# Side-chain edits in an antibody Fv against ThiS

A short, alanine-rich helix gives an antibody few side chains to grip. At this site on the actinomycete sulfur carrier protein ThiS, such a helix lies between a strand bearing charged residues and a loop with exposed backbone, so a binder must accommodate apolar and polar groups close together. All structures and binding effects here, however plausible, were computed rather than measured.

Target sequence: MTIEVNGTEREVPDGATVADVLAALALPTSGTAVALNGQVVPRNAHAATVVPAWARLEVLTAVQGG

Starting Fv: VH: QVQLVQSGAEVKKPGSSVKVSCKASGYNFNYHNIHWVRQAPGQGLEWMGIISPGFGNTYYNQRFKGRVTITADESTSTAYMELSSLRSEDTAVYYCARAEALGQALSYWGQGTLVTVSS VL: DIVMTQTPLSLSVTPGQPASISCRSSQSLDDEESLHGFHWYLQKPGQSPQLLIYKVSNRASGVPDRFSGSGSGTDFTLKISRVEAEDVGVYYCMQYSDAISTFGQGTKLEIK

The predicted pose of the binder on its target:
């Protein structure tokens, strides 16, 4: 299915969760803030939140540290 | 048919750098992460890092303390891994591997690139 | 970082006999992202690694049904119901989570 991440289209498998999308982008679940179609998805819900086709994800990562 | 073809073997001196290439074909390069994994002679697999080519994000094994840089060139469908400040312990076969979107299972692997670091 | 510990590190098996390889994680793999990120690989002599089992229990394409994976929490197991000569090599577990992957040390399988 097609989704949009930070304004860029991306193909992901049907039924992908927010956590699956972050993994496909090489982004950690911890330290990453996500809004799905304008609604904040709390970090503890990333693995349980299914992303619909043509969804708009806005993704913001904290500074990655050692 | 998915294929990852790596650059040839290299012999390097301590303190120098090496850049290994991984040319991908048979799929949309931007839709799959590339992982880099190395294997010292007689040793196990060691994960080095990951890149999302379309998004450009990278993440590294901190054991390398910033000596690893992973890049991707979308126009040539090629990923690169550069390891700097080489030591003899860096003698290894270096692999690139393509991940599946779910779970990052490494379903396709390059042939490996032997890097020998000797004085 | 999650440490993956394999046991045994080496085993020698008579053809036709079963084999079992254990992988233990330093942290419990409780959520679906952590479990989806658990995989097994086989590296045959002189070859690149190949995916064997993905997401704990799913056989990769072309993998015989004598291979099975199971586990949850900290304990994961790869079983070979009847070892064949072509099964020789080093088996690795791997876990992906939070943009980081970690391999177990490997288990070398040899034929007696």
């Amino acid at each position: 299915m097609t989704i949009e991440v930070n304004g860029t289209e991306r193909e992901v498998p049907d039924g992908a969760t927010v956590a699956d999308v972050l993994a496909a982008l090489a982004l950690p679940t911890s330290g990453t803030a996500v809004a799905l179609n304008g609604q904040v998805v709390p970090r503890n819900a990333h693995a349980a939140t299914v992303v619909p086709a043509w969804a708009r994800l806005e993704v913001l990562t904290a500074v990655q540290g050692g | 048919q998915v294929q990852l073809v790596q650059s040839g073997a290299e012999v390097k001196k301590p303190g120098s750098s090496v850049k290994v290439s991984c040319k991908a074909s048979g799929y949309n390069f931007n839709y799959h992460n590339i992982h880099w994994v190395r294997q010292a002679p007689g040793q196990g697999l060691e994960w080095m890092g990951i890149i999302s080519p379309g998004f450009g994000n990278t993440y590294y094994n901190q054991r390398f303390k910033g000596r690893v840089t992973i890049t991707a060139d979308e126009s040539t469908s090629t990923a690169y891994m550069e390891l700097s400040s080489l030591r003899s312990e860096d003698t290894a076969v270096y692999y690139c591997a393509r991940a599946e979107a779910l779970g990052q299972a490494l379903s396709y692997w390059g042939q490996g690139t032997l890097v020998t670091v000797s004085s | 970082d999650i440490v993956m510990t394999q046991t045994p590190l080496s085993l020698s098996v008579t053809p036709g006999q079963p084999a079992s390889i254990s992988c233990r994680s330093s942290q419990s793999l409780d959520d679906e992202e952590s479990l989806h990120g658990f995989h097994w690989y086989l590296q045959k002599p002189g070859q690149s690694p190949q995916l064997l089992i993905y997401k704990v229990s799913n056989r990769a394409s072309g993998v015989p049904d004598r291979f099975s994976g199971s586990g949850s929490g900290t304990d994961f197991t790869l079983k070979i119901s009847r070892v064949e000569a072509e099964d020789v090599g080093v088996y690795y577990c791997m876990q992906y989570s939070d943009a980081i992957s970690t391999f177990g040390q490997g288990t070398k399988l040899e034929i007696k």

Numbering is sequential along each chain and follows no antibody convention. Binder residues are marked VH or VL, and unmarked residues belong to ThiS. Each round edited the best design so far, called the reference.

Round 1. The edits were VH Phe55→Tyr, in CDR-H2 against Leu25 and Leu27, and VL Ser101→Val, at a CDR-L3 position without lasting target contact. In predicted binding the variant outperformed the starting design and became the reference. The tyrosine kept both leucine contacts, the valine stayed off the target, and VH Leu102 gained Ala16. Neither edit could be credited alone.

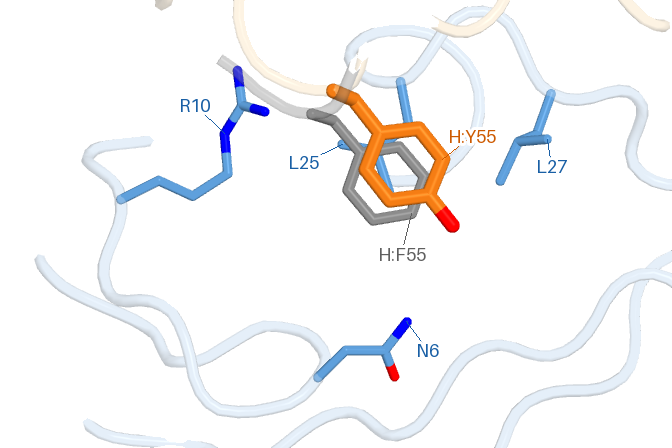
VH Phe55→Tyr near Leu25 and Leu27, with the old side chain gray, the new one orange and target residues blue. Dashes in these pictures mark polar contacts in a single prediction; the text follows the consensus of the predictions, so the two can differ.

Round 2. VH Gln104→Met changed a CDR-H3 residue resting on Ala23, and VL Val101→Ser restored the original residue at that noncontacting position. With these edits the binder was predicted to rank below the reference, and both were dropped. Methionine still met Ala23, and hydrogen bonds to Arg10 and Asn6 appeared elsewhere, but VL Glu33 left Ala19 and VL His36 lost its hydrogen bond to Asp20. A weaker VL hold on the helix may have outweighed the gains.

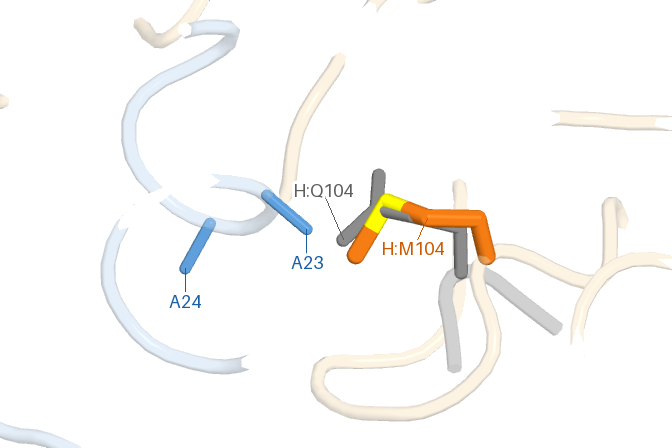
VH Gln104→Met beside Ala23 and Ala24.

Round 3. VH Asn33→Arg and VH Asn57→Asp replaced two backbone-binding amides. The first, in CDR-H1, hydrogen-bonded to Ala23 and touched Ala24; the second, in CDR-H2, hydrogen-bonded to Ala26 and touched Leu27. The variant was modelled as a far worse binder than the reference and was discarded. It had no reliable pose. Arginine may have been too long, and aspartate cannot donate a hydrogen bond to a backbone carbonyl.

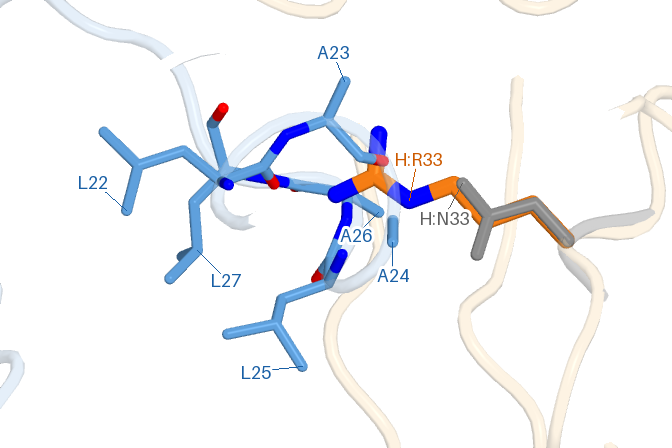
VH Asn33→Arg overlaid on the reference pose, near Ala23, Ala24 and Leu25.

Round 4. VH Leu102→Lys altered a CDR-H3 contact with Pro13, Ala16 and Asp20. VL Asp98→Glu lengthened a CDR-L3 residue that lay against Pro28 and hydrogen-bonded to Thr29 and Ser30. Built into the reference, the pair loosened predicted binding and was not kept. Glutamate held the loop and added a salt bridge to Arg43, but lysine touched only Asp20, which lost its hydrogen bond to VL His36. Those losses probably cost more than the salt bridge returned.

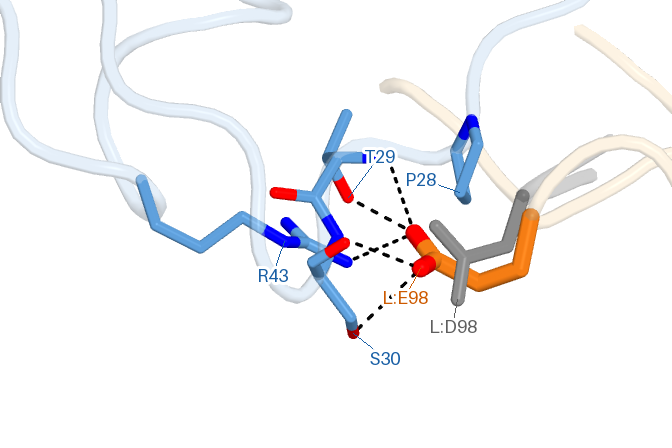
VL Asp98→Glu with Pro28, Thr29, Ser30 and Arg43.

Round 5. VH Tyr55→Gln removed the ring lying on Leu25 and Leu27, while VH Ala101→Phe enlarged a CDR-H3 residue that reached only Pro13. The variant's computed binding surpassed that of the reference, and both edits were carried forward. Phenylalanine spread across Val12, Pro13, Ala16, Asp20, Val21 and Ala24, while VH Leu102 gave up Pro13 and Ala16. Glutamine retained only Leu25, and VH Asn57 moved its backbone hydrogen bond from Ala26 to Leu25. Filling the largely apolar patch between strand and helix plausibly helped, though the edits were not separated.

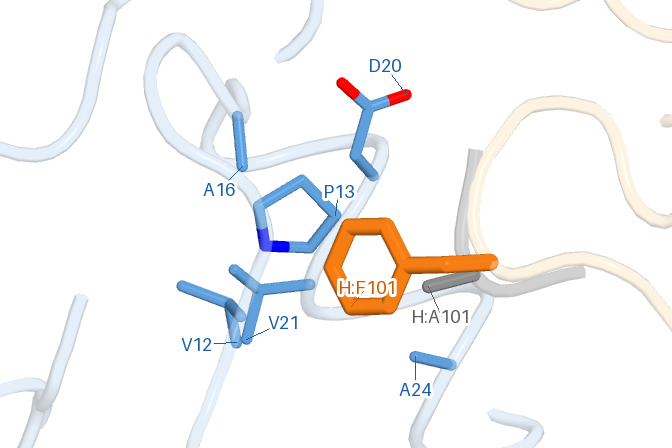
VH Ala101→Phe among Val12, Pro13, Ala16, Asp20, Val21 and Ala24.

Round 6. VH Asn33→Met replaced the amide bonded to the Ala23 backbone, and VL Asp98→Pro replaced the carboxylate bonded to Thr29 and Ser30. With both, the binder was expected to rank far below the reference, which stayed in place. No dependable complex emerged. Neither new side chain could make those hydrogen bonds, so helix and loop may have been released together.

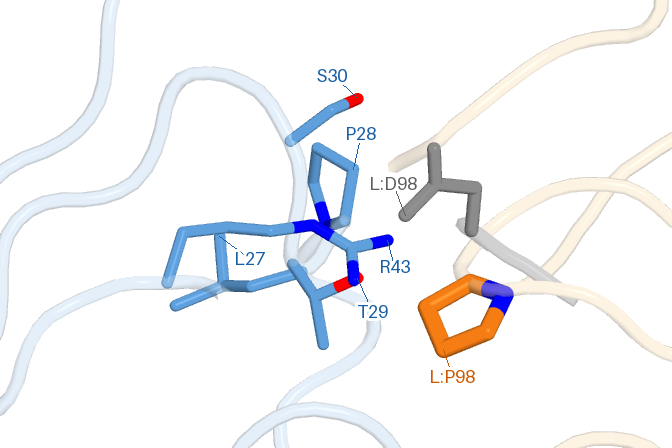
VL Asp98→Pro overlaid on the reference pose, beside Pro28, Thr29 and Ser30.

Round 7. VH Asn33→Arg, at the contact with Ala23 and Ala24, was paired with VL Tyr96→Trp, where a CDR-L3 ring leaned on Ala23. This variant was predicted to be a much poorer binder than the reference and was set aside. Its placement was uncertain, but both larger side chains could have crowded the same helical turn.

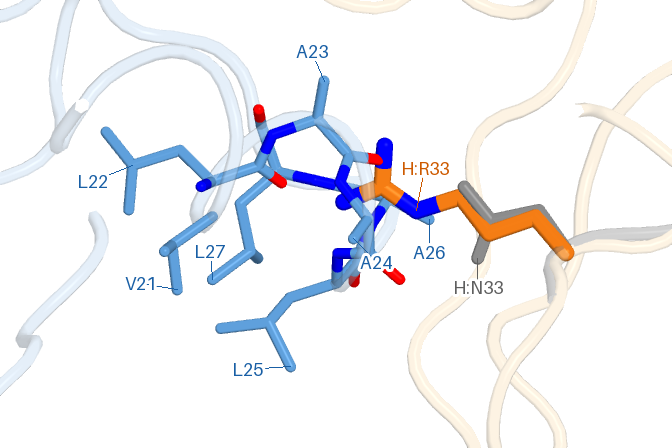
VH Asn33→Arg superposed on the reference pose, alongside Val21 through Leu27.

Round 8. VH Leu102→Asn and VH Gln104→Trp changed the CDR-H3 residues touching Asp20 and Ala23, respectively. Introduced into the reference, they greatly weakened modelled binding and were dropped. Tryptophan covered Ala19, Asp20 and Ala23, while asparagine made no persistent contact. As in round 4, losing the leucine may have mattered, although the bulky indole could also have been responsible.

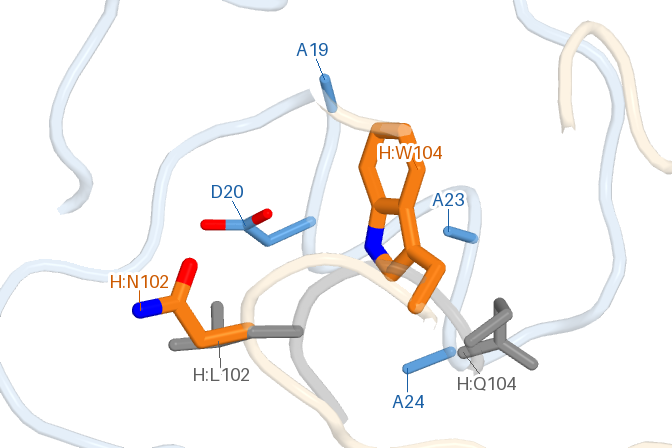
VH Gln104→Trp and VH Leu102→Asn with Ala19, Asp20, Ala23 and Ala24.

Round 9. VH Ile50→Phe enlarged the CDR-H2 residue against Ala26, and VH Gln104→Met revisited the Ala23 contact. The variant's predicted binding fell far short of the reference, so neither edit was retained. No trustworthy pose was found, leaving only the inference that a rigid ring might not fit beside Ala26.

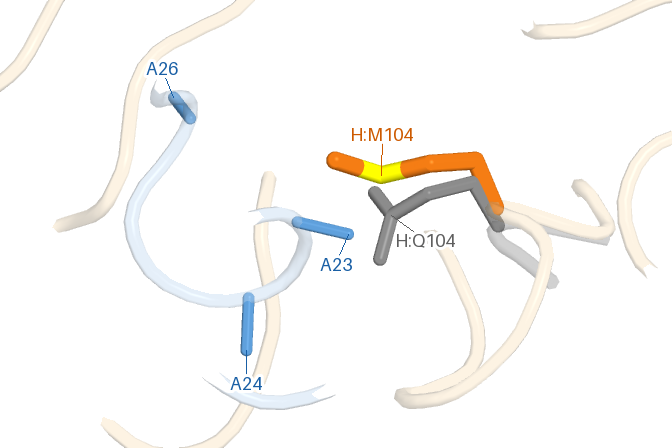
VH Gln104→Met overlaid on the reference pose, near Ala23, Ala24 and Ala26.

Round 10. VH Ile50→Phe, facing Ala26, came this time with VH Phe101→His, in the patch around Val12 and Val21. The edited binder ranked far below the reference in the predictions and was discarded. Its contacts could not be assigned reliably. The ring at VH position 50 was again a suspect, and the more polar histidine may have suited the apolar patch poorly.

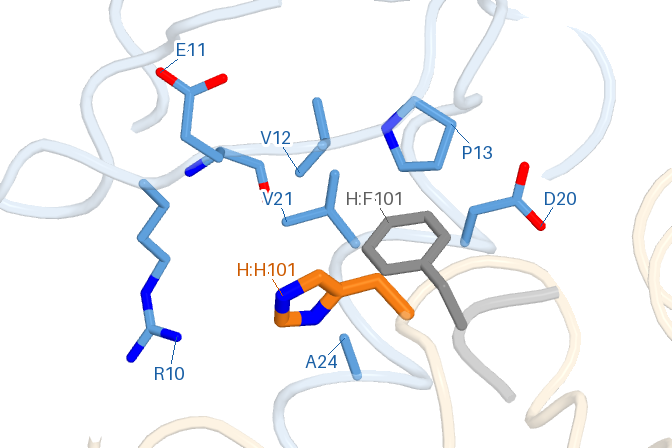
VH Phe101→His with Val12, Pro13, Asp20, Val21 and Ala24.

Round 11. VH His32→Thr and VH Asn33→Asp changed CDR-H1 neighbours, the first without stable target contact and the second bonded to the Ala23 backbone. The variant was computed to be a far worse binder, and the reference stood. No convincing pose resulted. A carboxylate facing the carbonyls at the helix's C-terminal end would probably be repelled, though the histidine might also have supported CDR-H1.

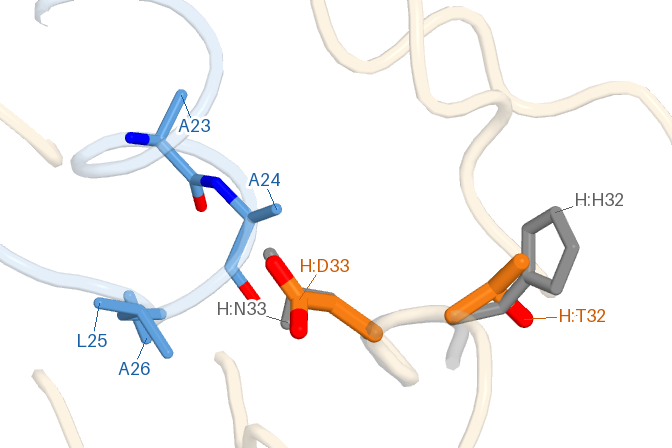
VH Asn33→Asp and VH His32→Thr overlaid on the reference pose, near Ala23 through Ala26.

Round 12. VH Asn33→Arg, opposite Ala23 and Ala24, was combined with VL Glu33→Asn, whose CDR-L1 glutamate touched Ala19 and hydrogen-bonded to Thr29. Placed in the reference, these edits sharply loosened predicted binding and were rejected. The binding mode was unresolved. Arginine had now fared badly with different partners, which suggested it was the common cause.

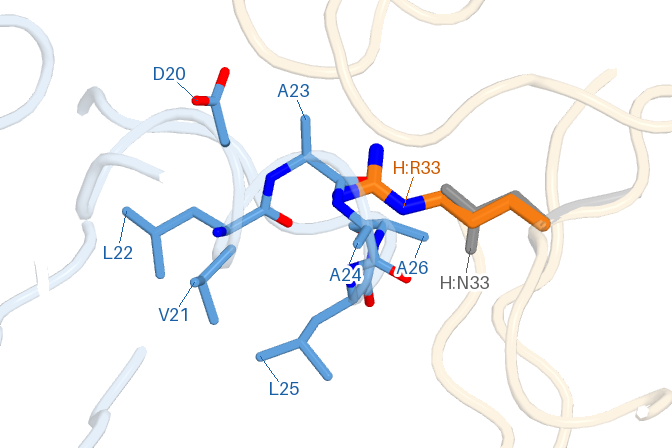
VH Asn33→Arg laid onto the reference pose, alongside Asp20 through Ala26.

Round 13. VH Ser52→Tyr enlarged a CDR-H2 residue that touched Leu25 and hydrogen-bonded to the Ala24 backbone. VL Asp98→Met removed the carboxylate holding Thr29 and Ser30. In modelled binding the variant underperformed the reference by a wide margin and was not kept. It could not be placed with confidence. Tyrosine may have overfilled the serine's space, and methionine could not reproduce the loop hydrogen bonds.

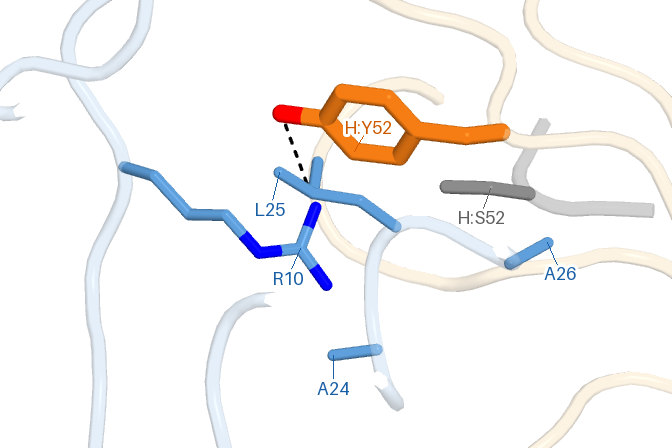
VH Ser52→Tyr with Arg10, Ala24, Leu25 and Ala26.

Round 14. VH Asn33→Thr shortened the residue bonded to Ala23 and resting on Ala24, while VH Ala105→Asn changed a CDR-H3 position with no regular target contact. With these edits the binder was predicted to rank above the reference and replaced it. Threonine kept Ala24 without the Ala23 hydrogen bond, and the new asparagine stayed off the target. VH Leu102 regained Pro13 and Ala16, VH Phe101 left Ala16, and the VH Tyr31 backbone lost a hydrogen bond to Arg10. A compact residue may have let the helix settle better, but the contacts did not clearly explain the gain.

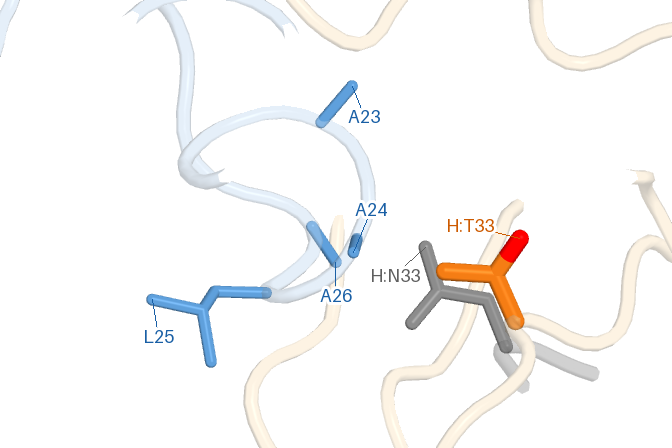
VH Asn33→Thr beside Ala23, Ala24, Leu25 and Ala26.

Round 15. VH Thr33→Arg changed the contact with Ala24, and VL Asp31→Gly removed a CDR-L1 side chain touching Ala47. The variant was expected to be a much weaker binder than the reference and was dropped. It yielded no credible pose. Crowding by arginine again seemed likely, with added flexibility from glycine a possible contributor.

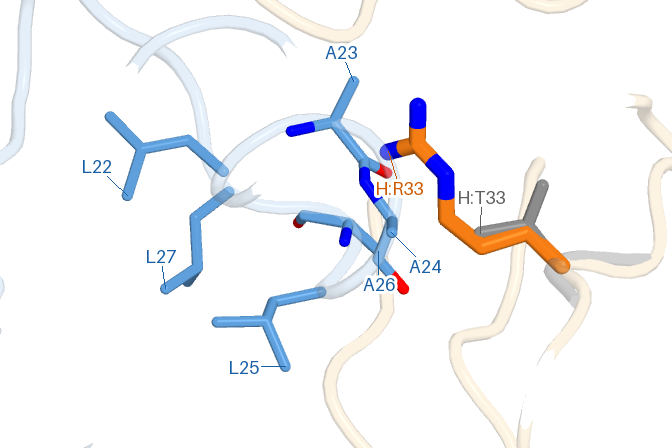
VH Thr33→Arg overlaid on the reference pose, near Leu22 through Leu27.

Round 16. VH Tyr31→Ile replaced the CDR-H1 ring on Arg10 and Glu11, and VH Phe101→Arg replaced the ring on Val12, Pro13, Asp20, Val21 and Ala24. Engineered into the reference, they greatly loosened computed binding and were not retained. The pose shifted, with isoleucine lying on Glu11, Val12 and Pro13. Arginine kept Pro13 and Asp20 and hydrogen-bonded to the Asp14 backbone, but left both valines and Ala24, while VH Leu102 lost Pro13 and Ala16. New hydrogen bonds here and elsewhere apparently could not repay the lost apolar packing.

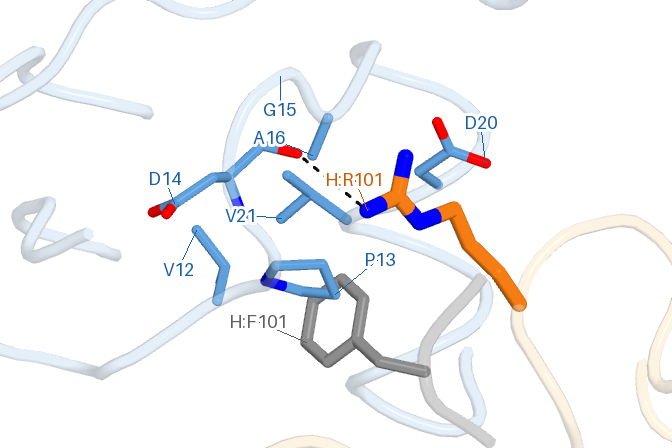
VH Phe101→Arg with Val12, Pro13, Asp14, Asp20 and Val21.

The best design overall came from round 14 and was predicted to bind far better than the start, with a confidently modelled interface. It carried VH Thr33, VH Gln55, VH Phe101, VH Asn105 and VL Val101.

Final Fv: VH: QVQLVQSGAEVKKPGSSVKVSCKASGYNFNYHTIHWVRQAPGQGLEWMGIISPGQGNTYYNQRFKGRVTITADESTSTAYMELSSLRSEDTAVYYCARAEFLGQNLSYWGQGTLVTVSS VL: DIVMTQTPLSLSVTPGQPASISCRSSQSLDDEESLHGFHWYLQKPGQSPQLLIYKVSNRASGVPDRFSGSGSGTDFTLKISRVEAEDVGVYYCMQYSDAIVTFGQGTKLEIK

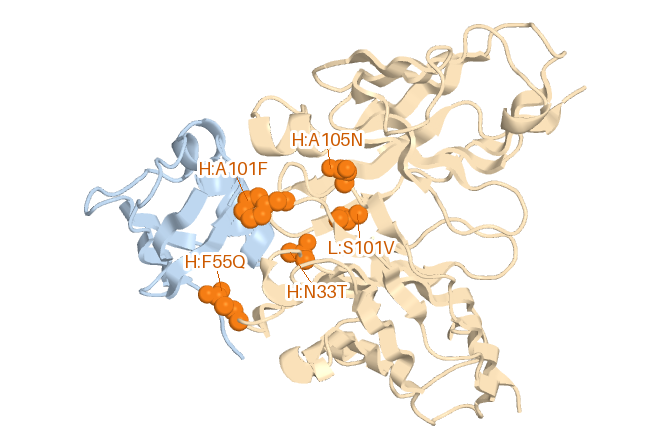
The whole final complex, with ThiS pale blue, the binder pale orange and side chains that differ from the start as orange spheres.

For this target, the predictions favor hydrophobic coverage between strand and helix, supplied by an aromatic ring at VH position 101 and leucine at VH position 102. Along the helix and just beyond it, they favor compact, neutral residues: VH Thr33 on Ala24, VH Ile50 on Ala26, and VH Ser52 and VH Asn57 bonding to backbone. VL Tyr96 and VH Gln104 cover Ala23, while the VL Asp98 carboxylate holds the loop at Thr29 and Ser30.

Because the edits came in pairs, these preferences remain inferences. The predictions argue against long or charged side chains at VH position 33, large rings at VH positions 50 and 52, polar replacements at VH positions 101 and 102, and apolar ones at VL position 98. They also favor keeping existing apolar packing over trading it for an extra hydrogen bond or salt bridge.